Side-chain requirements of a nanobody directed at an ArsR-family regulator

A surface that mixes nonpolar side chains with charges of both signs poses an awkward chemical problem. A binder must cover the nonpolar groups while offering partners to the polar groups from which it displaces water. The site considered here, a largely helical surface on an ArsR-family transcriptional regulator from Coprothermobacter, was of this kind, with methionine, cysteine and leucine alongside aspartates and arginines.

The target sequence was: MSDYSNEQLLKDEMLVCNLADFFDIFGDTSRIKILLALHDKSLPVSSIAELTGLSASAVSHHLSLLRGRRVVKVERKGKYRVYELDDDHVSSVLKMAISHIQEVK

The starting nanobody sequence was: EVQLVESGGGLVQTGDSLRLSCAASGSSLEDVMAAWFRQAPGKQRELVARVMSTGRLAYADFAKVRFTISRDTAKQTVYLQMSSLRPEDTAVYYCAVNVDLTDYWGQGTQVTVSS

The predicted pose of the binder on its target:
């Protein structure tokens, strides 16, 4: 997002759809657990499954969806594939949401 | 390269039904956000319906009752079933997808609803 005004952003119907799709990825408790497990960590499927209490197959399915939307990325470390949050923007979205929900007044 | 081809448009009468098809090639539509937009002459393009990456469906207010979006991954096709068509539904209907953070658009199919 570079020089667009808020009015121009509202007129960009496809951008609005893509943004809504991005946030919909976060609207599932299993996916949120996976993302929290990956906060500041790189982990294989087995470790994510252990931490989240999800089956390995469920974790693999969610990771495929998350990777396709570039919410997580995968790298090979030796013979293992490890997952992590795709970038600092994803981590920041999670942190800001948690802060908002936990806000004390 | 992802390519989208819309079909199923045409001239119909008020109250008729039509099914629009959007055939995709060059990428799987599984877990892909896909949407139908429309643009009437002299108006801005507007969202009609979408299927989210998660599979959840969403509709514009004007479409919620009369239109249904669906996705058939085996046929690599996204459908828009339109019923109870009205003259204000006259527009070019466009299919769009987002694959790997890149937007792809079809060329559009004309729907004309006569009174």
């Amino acid at each position: 997002m570079s020089d667009y005004s808020n009015e121009q952003l509202l007129k960009d119907e496809m951008l609005v759809c893509n943004l809504a799709d991005f946030f919909d990825i976060f609207g599932d408790t299993s996916r949120i657990k996976i993302l929290l497990a990956l906060h500041d960590k790189s982990l294989p499927v087995s470790s994510i499954a252990e931490l989240t209490g999800l089956s390995a197959s469920a974790v693999s399915h969610h990771l495929s969806l998350l990777r396709g939307r570039r919410v997580v990325k995968v790298e090979r470390k030796g013979k293992y594939r490890v997952y992590e949050l795709d970038d600092d923007h994803v981590s920041s979205v999670l942190k800001m949401a948690i802060s908002h929900i936990q806000e004390v007044k | 390269e992802v390519q989208l081809v819309e079909s199923g448009g045409g001239l119909v009468q008020t109250g008729d039904s039509l099914r629009l098809s959007c055939a995709a090639s060059g990428s799987s539509l599984e877990d892909v956000m896909a949407a139908w937009f429309r643009q009437a002459p002299g108006k801005q393009r507007e969202l009609v319906a979408r299927v989210m990456s998660t599979g959840r469906l969403a509709y514009a207010d004007f479409a919620k009752v009369r239109f249904t979006i669906s996705r058939d991954t085996a046929k690599q096709t996204v459908y828009l079933q339109m019923s109870s068509l009205r003259p204000e539904d006259t527009a070019v209907y466009y299919c769009a997808v987002n694959v790997d953070l890149t937007d792809y658009w079809g060329q559009g199919t004309q729907v004309t609803v006569s009174s």

All structures and binding outcomes were computational estimates, and none was measured. Residues were numbered sequentially along each chain, without an antibody numbering scheme. Each variant was compared with its parent, the best design up to that point.

At the start, the binder used framework residues as well as its CDR loops. Its F37, L47 and W105 lay against the target stretch containing E13, M14 and C17. CDR2 faced target D21 and D24, CDR1 reached target L65, and CDR3 extended from target M14 and N18 to R69 and R70.

(1) The substitution L101→R replaced a CDR3 leucine that rested against target R70. Computed binding was essentially unchanged, and the parent was kept. The arginine still touched R70 and formed a salt bridge with target D86, whose benefit may have been offset by placing a positive charge near R70.

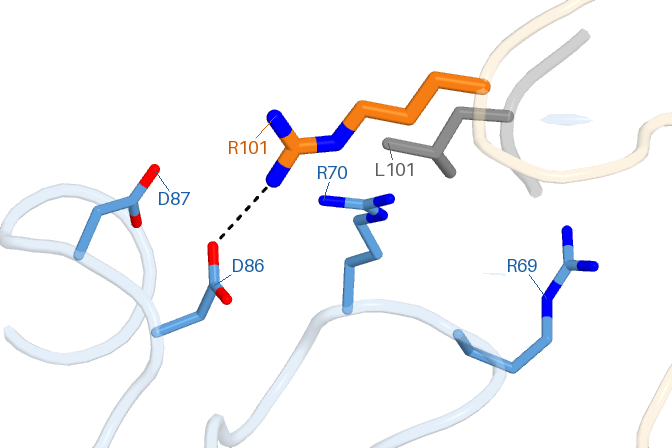
Binder L101→R is shown with target R69, R70, D86 and D87, with the old side chain in gray, the new one in orange and target residues in blue. Only one of the repeated predictions is pictured each time, with dashes for its possible hydrogen bonds; only those that persist from model to model count as bonds in the text.

(2) In CDR2, S53→D altered a serine that hydrogen-bonded to target D21 and R69. The modelled interaction became weaker, and the variant was dropped. The aspartate paired with R69 but sat close to the negative D21, and the serine's hydrogen bonds disappeared, as did the backbone bond from binder N98 to R69. Repulsion and these losses probably outweighed the gains, which included a salt bridge from binder R50 to D21.

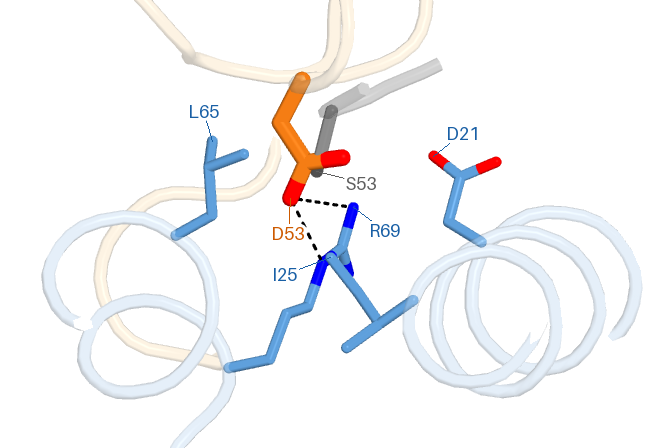
Binder S53→D is shown with target D21, I25, L65 and R69.

(3) L101→Q exchanged the leucine beside target R70 for a neutral amide. The predicted effect was negligible, so leucine stayed. Glutamine lay against R70 too, suggesting that this contact did not require a hydrophobic residue.

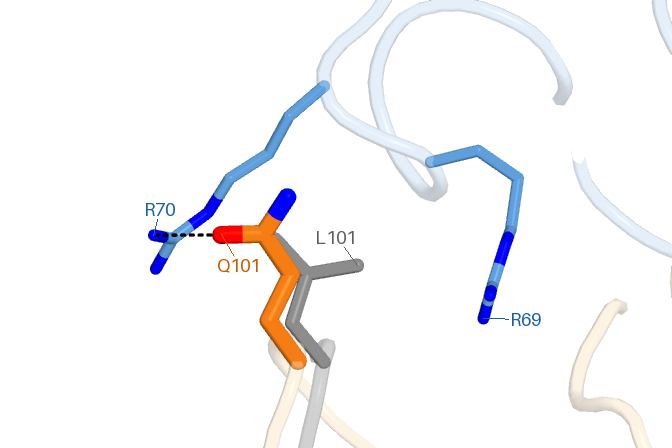
Binder L101→Q is shown with target R69 and R70.

(4) V97→P changed a CDR3 valine that only grazed target M14. By the model, this variant was far less likely to bind, and it was discarded. No reliable bound arrangement emerged. Proline restricts the backbone and lacks an amide hydrogen, so it may have distorted the base of CDR3.

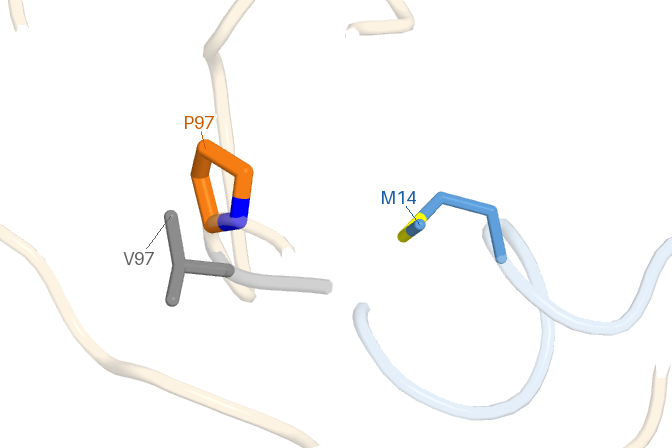
Binder V97→P is shown with target M14.

(5) N98→D placed a charge on a CDR3 residue that touched target N18 and hydrogen-bonded through its backbone to target R69. Computed binding held level, and the parent remained. The aspartate kept those contacts while adding a hydrogen bond to N18 and a salt bridge with R69. The cost of removing water from a carboxylate may have cancelled these gains.

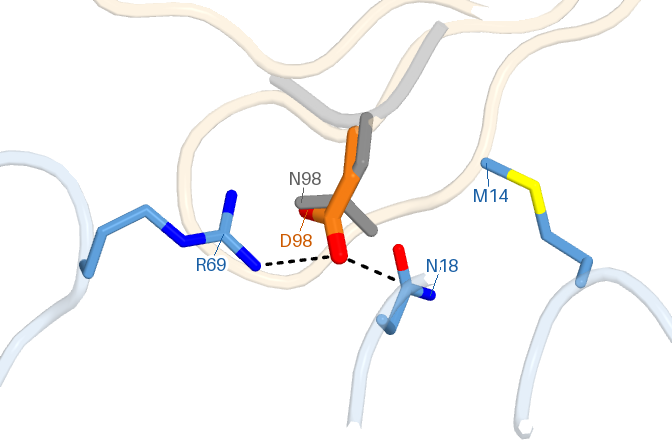
Binder N98→D is shown with target M14, N18 and R69.

(6) L101→D put an acid where leucine had leaned on target R70. The modelled interaction was about as strong as before, and the substitution was not retained. The aspartate formed a salt bridge with R70, but binder D100 lost its own, so the ion pair had apparently just moved.

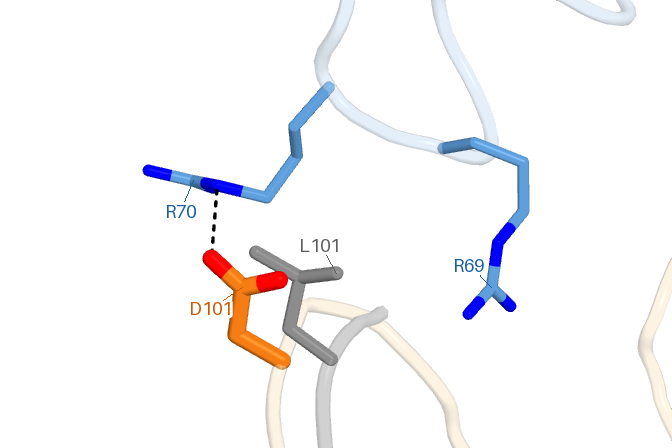
Binder L101→D is shown with target R69 and R70.

(7) V97→E introduced glutamate at the valine in marginal contact with target M14. The predicted effect was neutral, leaving the parent in place. Glutamate likewise scarcely reached M14, and binder M33 lost contact with target N18. Tolerance of a charge here suggested that proline's penalty had come from the backbone.

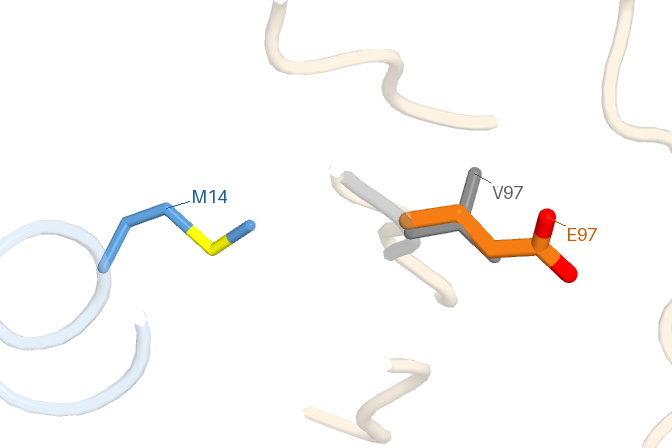
Binder V97→E is shown with target M14.

(8) D103→V removed a CDR3 aspartate that lay against target M14 and hydrogen-bonded to target N18. It was predicted to impair binding and was set aside. The complex could not be modelled with confidence, so the new contacts were unknown. A valine side chain cannot hydrogen-bond to N18, which offered one plausible explanation.

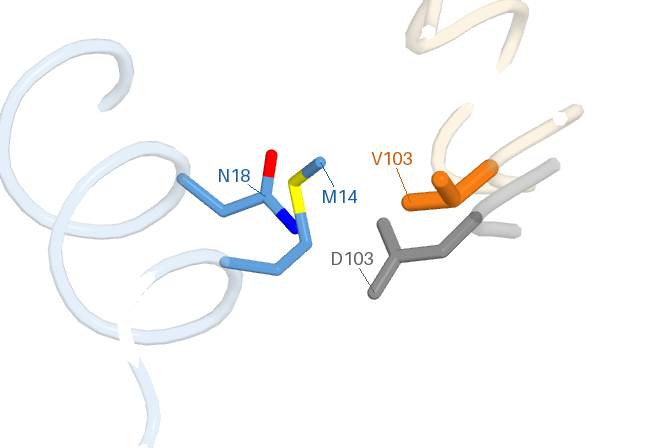
Binder D103→V is shown with target M14 and N18.

(9) T54→Y enlarged a CDR2 residue that touched and hydrogen-bonded to target D24. Computed binding went down, and threonine was kept. Tyrosine left D24 and settled against target I25, R31 and L65. The broader contact apparently did not compensate for the lost bond to the carboxylate.

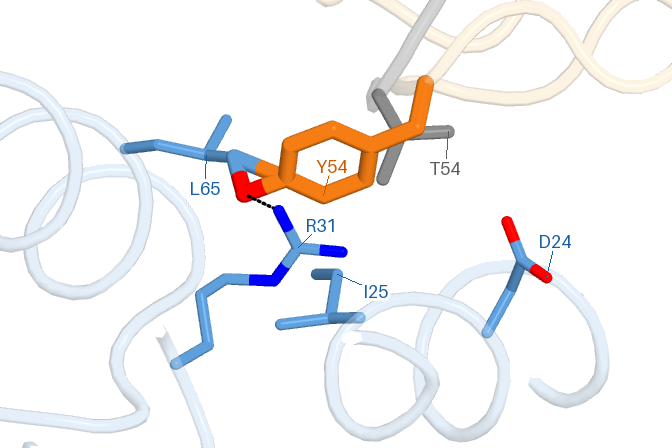
Binder T54→Y is shown with target D24, I25, R31 and L65.

(10) V99→I lengthened a CDR3 valine that lightly brushed target R69. The variant was about as likely to bind as its parent, by the model, and was not adopted. Isoleucine made no consistent contact with the target, which probably explained the indifference.

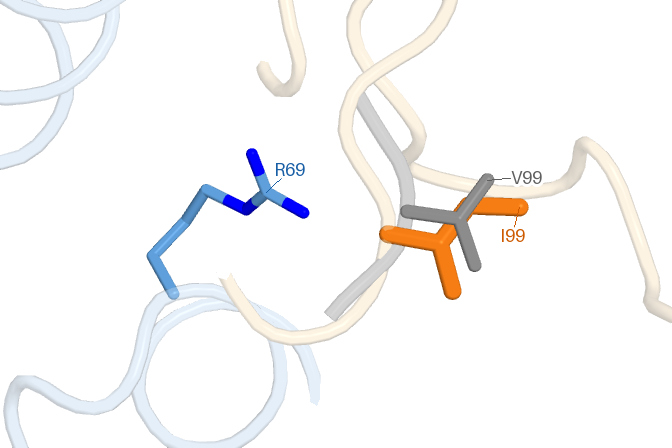
Binder V99→I is shown with target R69.

(11) M52→L replaced a CDR2 methionine lying over target A20 and D24. The modelled interaction grew stronger, and this variant became the parent. Leucine kept those contacts and also reached target D21. Elsewhere, binder L47 gained a backbone hydrogen bond to target E13 and binder R56 packed against D24, although binder M33 lost contact with target N18. The branched, less flexible side chain may have seated the binder more snugly on the helix.

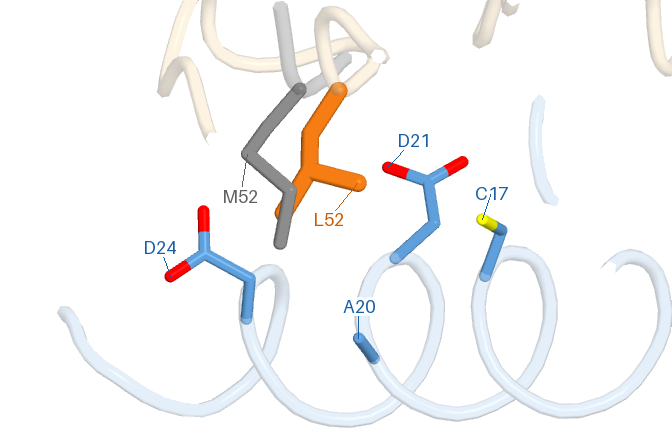
Binder M52→L is shown with target C17, A20, D21 and D24.

(12) N98→S shortened an asparagine that, in the new parent, touched target N18 and bonded to target R69 through both backbone and side chain. Computed binding showed no clear change, so asparagine remained. Serine hydrogen-bonded to N18 and R69 and preserved the backbone bond. Together with the aspartate result, this suggested that several small polar residues could serve here.

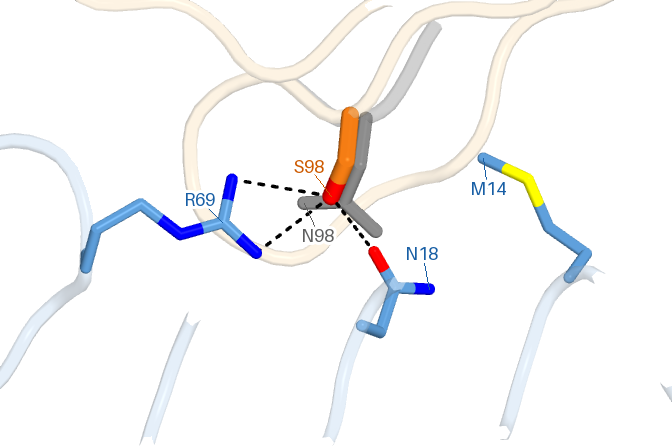
Binder N98→S is shown with target M14, N18 and R69.

(13) In CDR1, V32→S changed a valine that made only glancing contact with target R69. The predicted effect was positive, and the substitution was carried forward with L52. Serine itself hardly touched R69, but the neighboring binder D31 gained a backbone hydrogen bond to that arginine. The benefit was therefore probably indirect, arising from an adjustment of the loop.

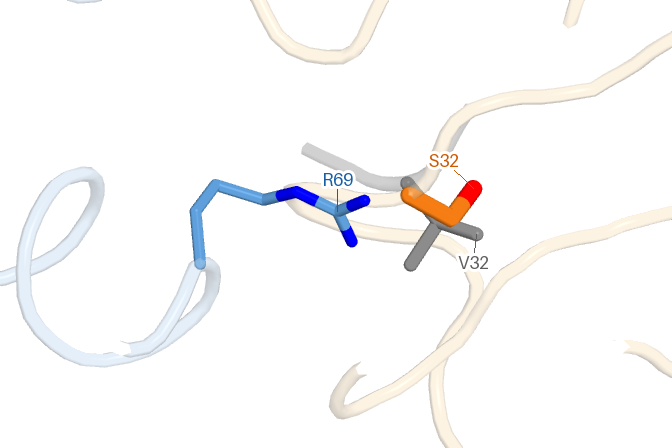
Binder V32→S is shown with target R69.

(14) S53→Y put an aromatic ring in place of the serine that hydrogen-bonded to target D21 and lay against target R69. Computed binding fell sharply, and the variant was rejected. Tyrosine kept the backbone bond to D21 and contacted target I25, L65, G68 and R69, but the side-chain bond to D21 was gone. Binder D31 lost contact with L65, and both it and binder N98 lost their backbone bonds to R69. The ring seemed to have crowded out the other loops.

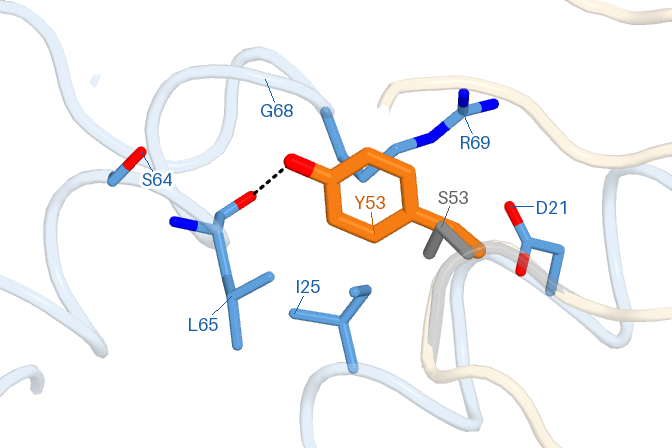
Binder S53→Y is shown with target D21, I25, S64, L65, G68 and R69.

(15) L101→R recurred in the parent carrying S32 and L52, where the leucine still rested on target R70. Predicted binding again changed little, and leucine was retained. This time the arginine hydrogen-bonded to the backbone of R70 while lying near its positive charge, effects that may have balanced. Binder D31 meanwhile shifted from target L65 to G68.

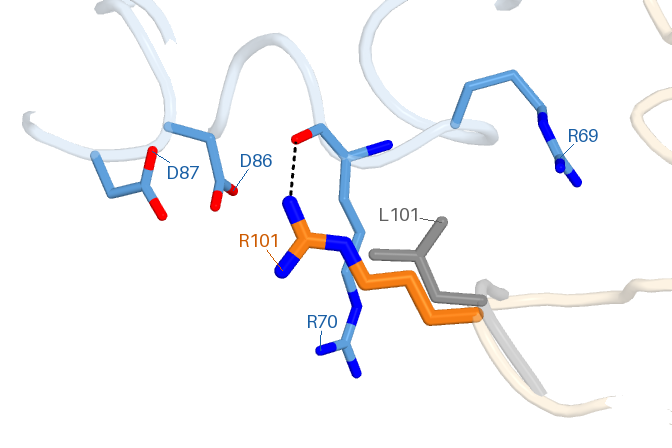
Binder L101→R is shown with target R69, R70, D86 and D87.

(16) D31→H replaced the CDR1 aspartate that touched target L65 and bonded through its backbone to target R69. By the model, the variant was more likely to bind, and it became the parent. Histidine preserved those contacts, hydrogen-bonded to the side chain and backbone of target S64, and lay against target S64 and G68. Its ring probably suited this helix by combining a flat packing surface with hydrogen-bonding nitrogens.

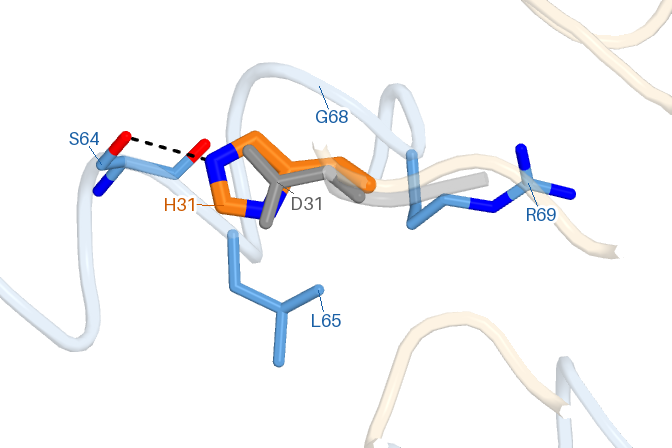
Binder D31→H is shown with target S64, L65, G68 and R69.

(17) M33→T shortened a CDR1 side chain that spanned target M14, C17 and D21. The modelled interaction weakened, so methionine stayed. Threonine still touched D21 and gained a hydrogen bond to target N18, but no longer reached M14 or C17. Covering those nonpolar, sulfur-containing residues appeared to matter more than the added bond.

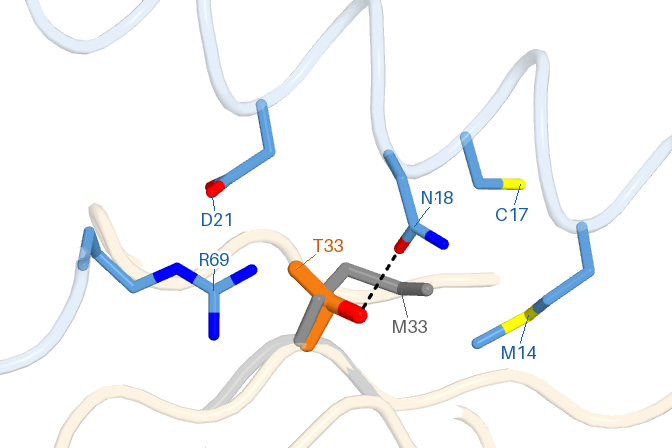
Binder M33→T is shown with target M14, C17, N18, D21 and R69.

(18) R56→H altered a CDR2 arginine that packed against target D24 and formed a salt bridge with it. The substitution was predicted neither to improve nor to impair binding appreciably, and the parent was kept. Histidine stayed against D24 and hydrogen-bonded to it, suggesting that a hydrogen bond could stand in for the ion pair.

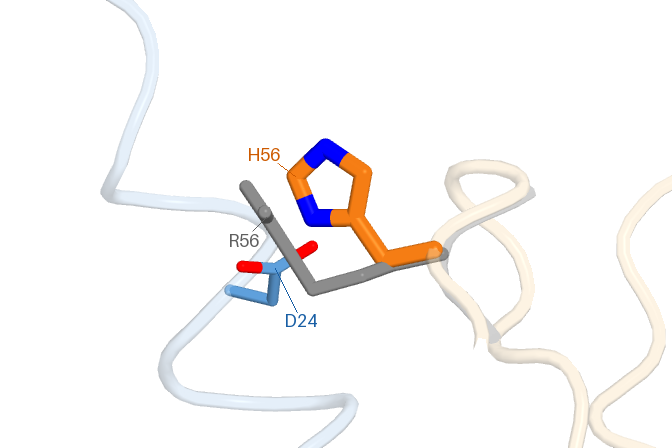
Binder R56→H is shown with target D24.

The best design overall combined D31→H, V32→S and M52→L. Its interface was modelled with confidence, and it was predicted to be far more likely to bind than the starting nanobody.

Its sequence was: EVQLVESGGGLVQTGDSLRLSCAASGSSLEHSMAAWFRQAPGKQRELVARVLSTGRLAYADFAKVRFTISRDTAKQTVYLQMSSLRPEDTAVYYCAVNVDLTDYWGQGTQVTVSS

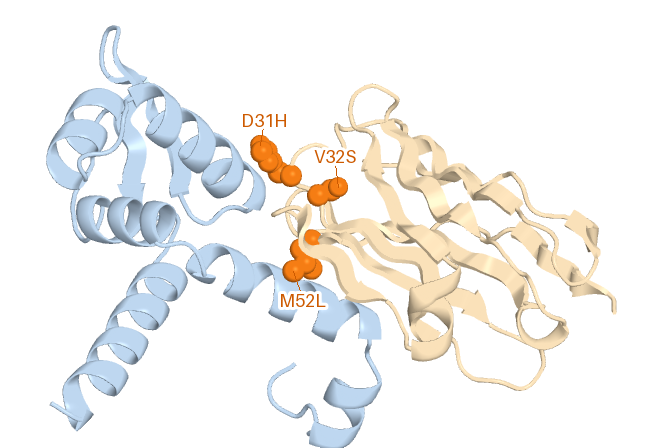
The final complex is shown with the target in pale blue, the binder in pale orange and the substituted side chains H31, S32 and L52 as orange spheres.

Taken together, the predictions favored a binder that covered target M14 and C17 with nonpolar groups, including a long side chain at binder position 33. Binder F37, L47, A96 and W105 shared this patch but were not varied. Opposite target D21 and D24, the favored binder residues were leucine at 52, small hydroxyl-bearing residues at 53 and 54, and a hydrogen-bond donor at 56. Along target S64 to R69, they were histidine at 31 and serine at 32. Target N18 was suited by a small polar residue at binder 98 and aspartate at 103, while target R70 paired with binder D100 and tolerated every residue tried at 101.

The predictions disfavored an acid at binder position 53, tyrosine at 53 or 54, threonine at 33, valine at 103 and proline at 97. More generally, they argued against gaining new contacts at the expense of the existing hydrogen bonds to target D21, D24 and R69.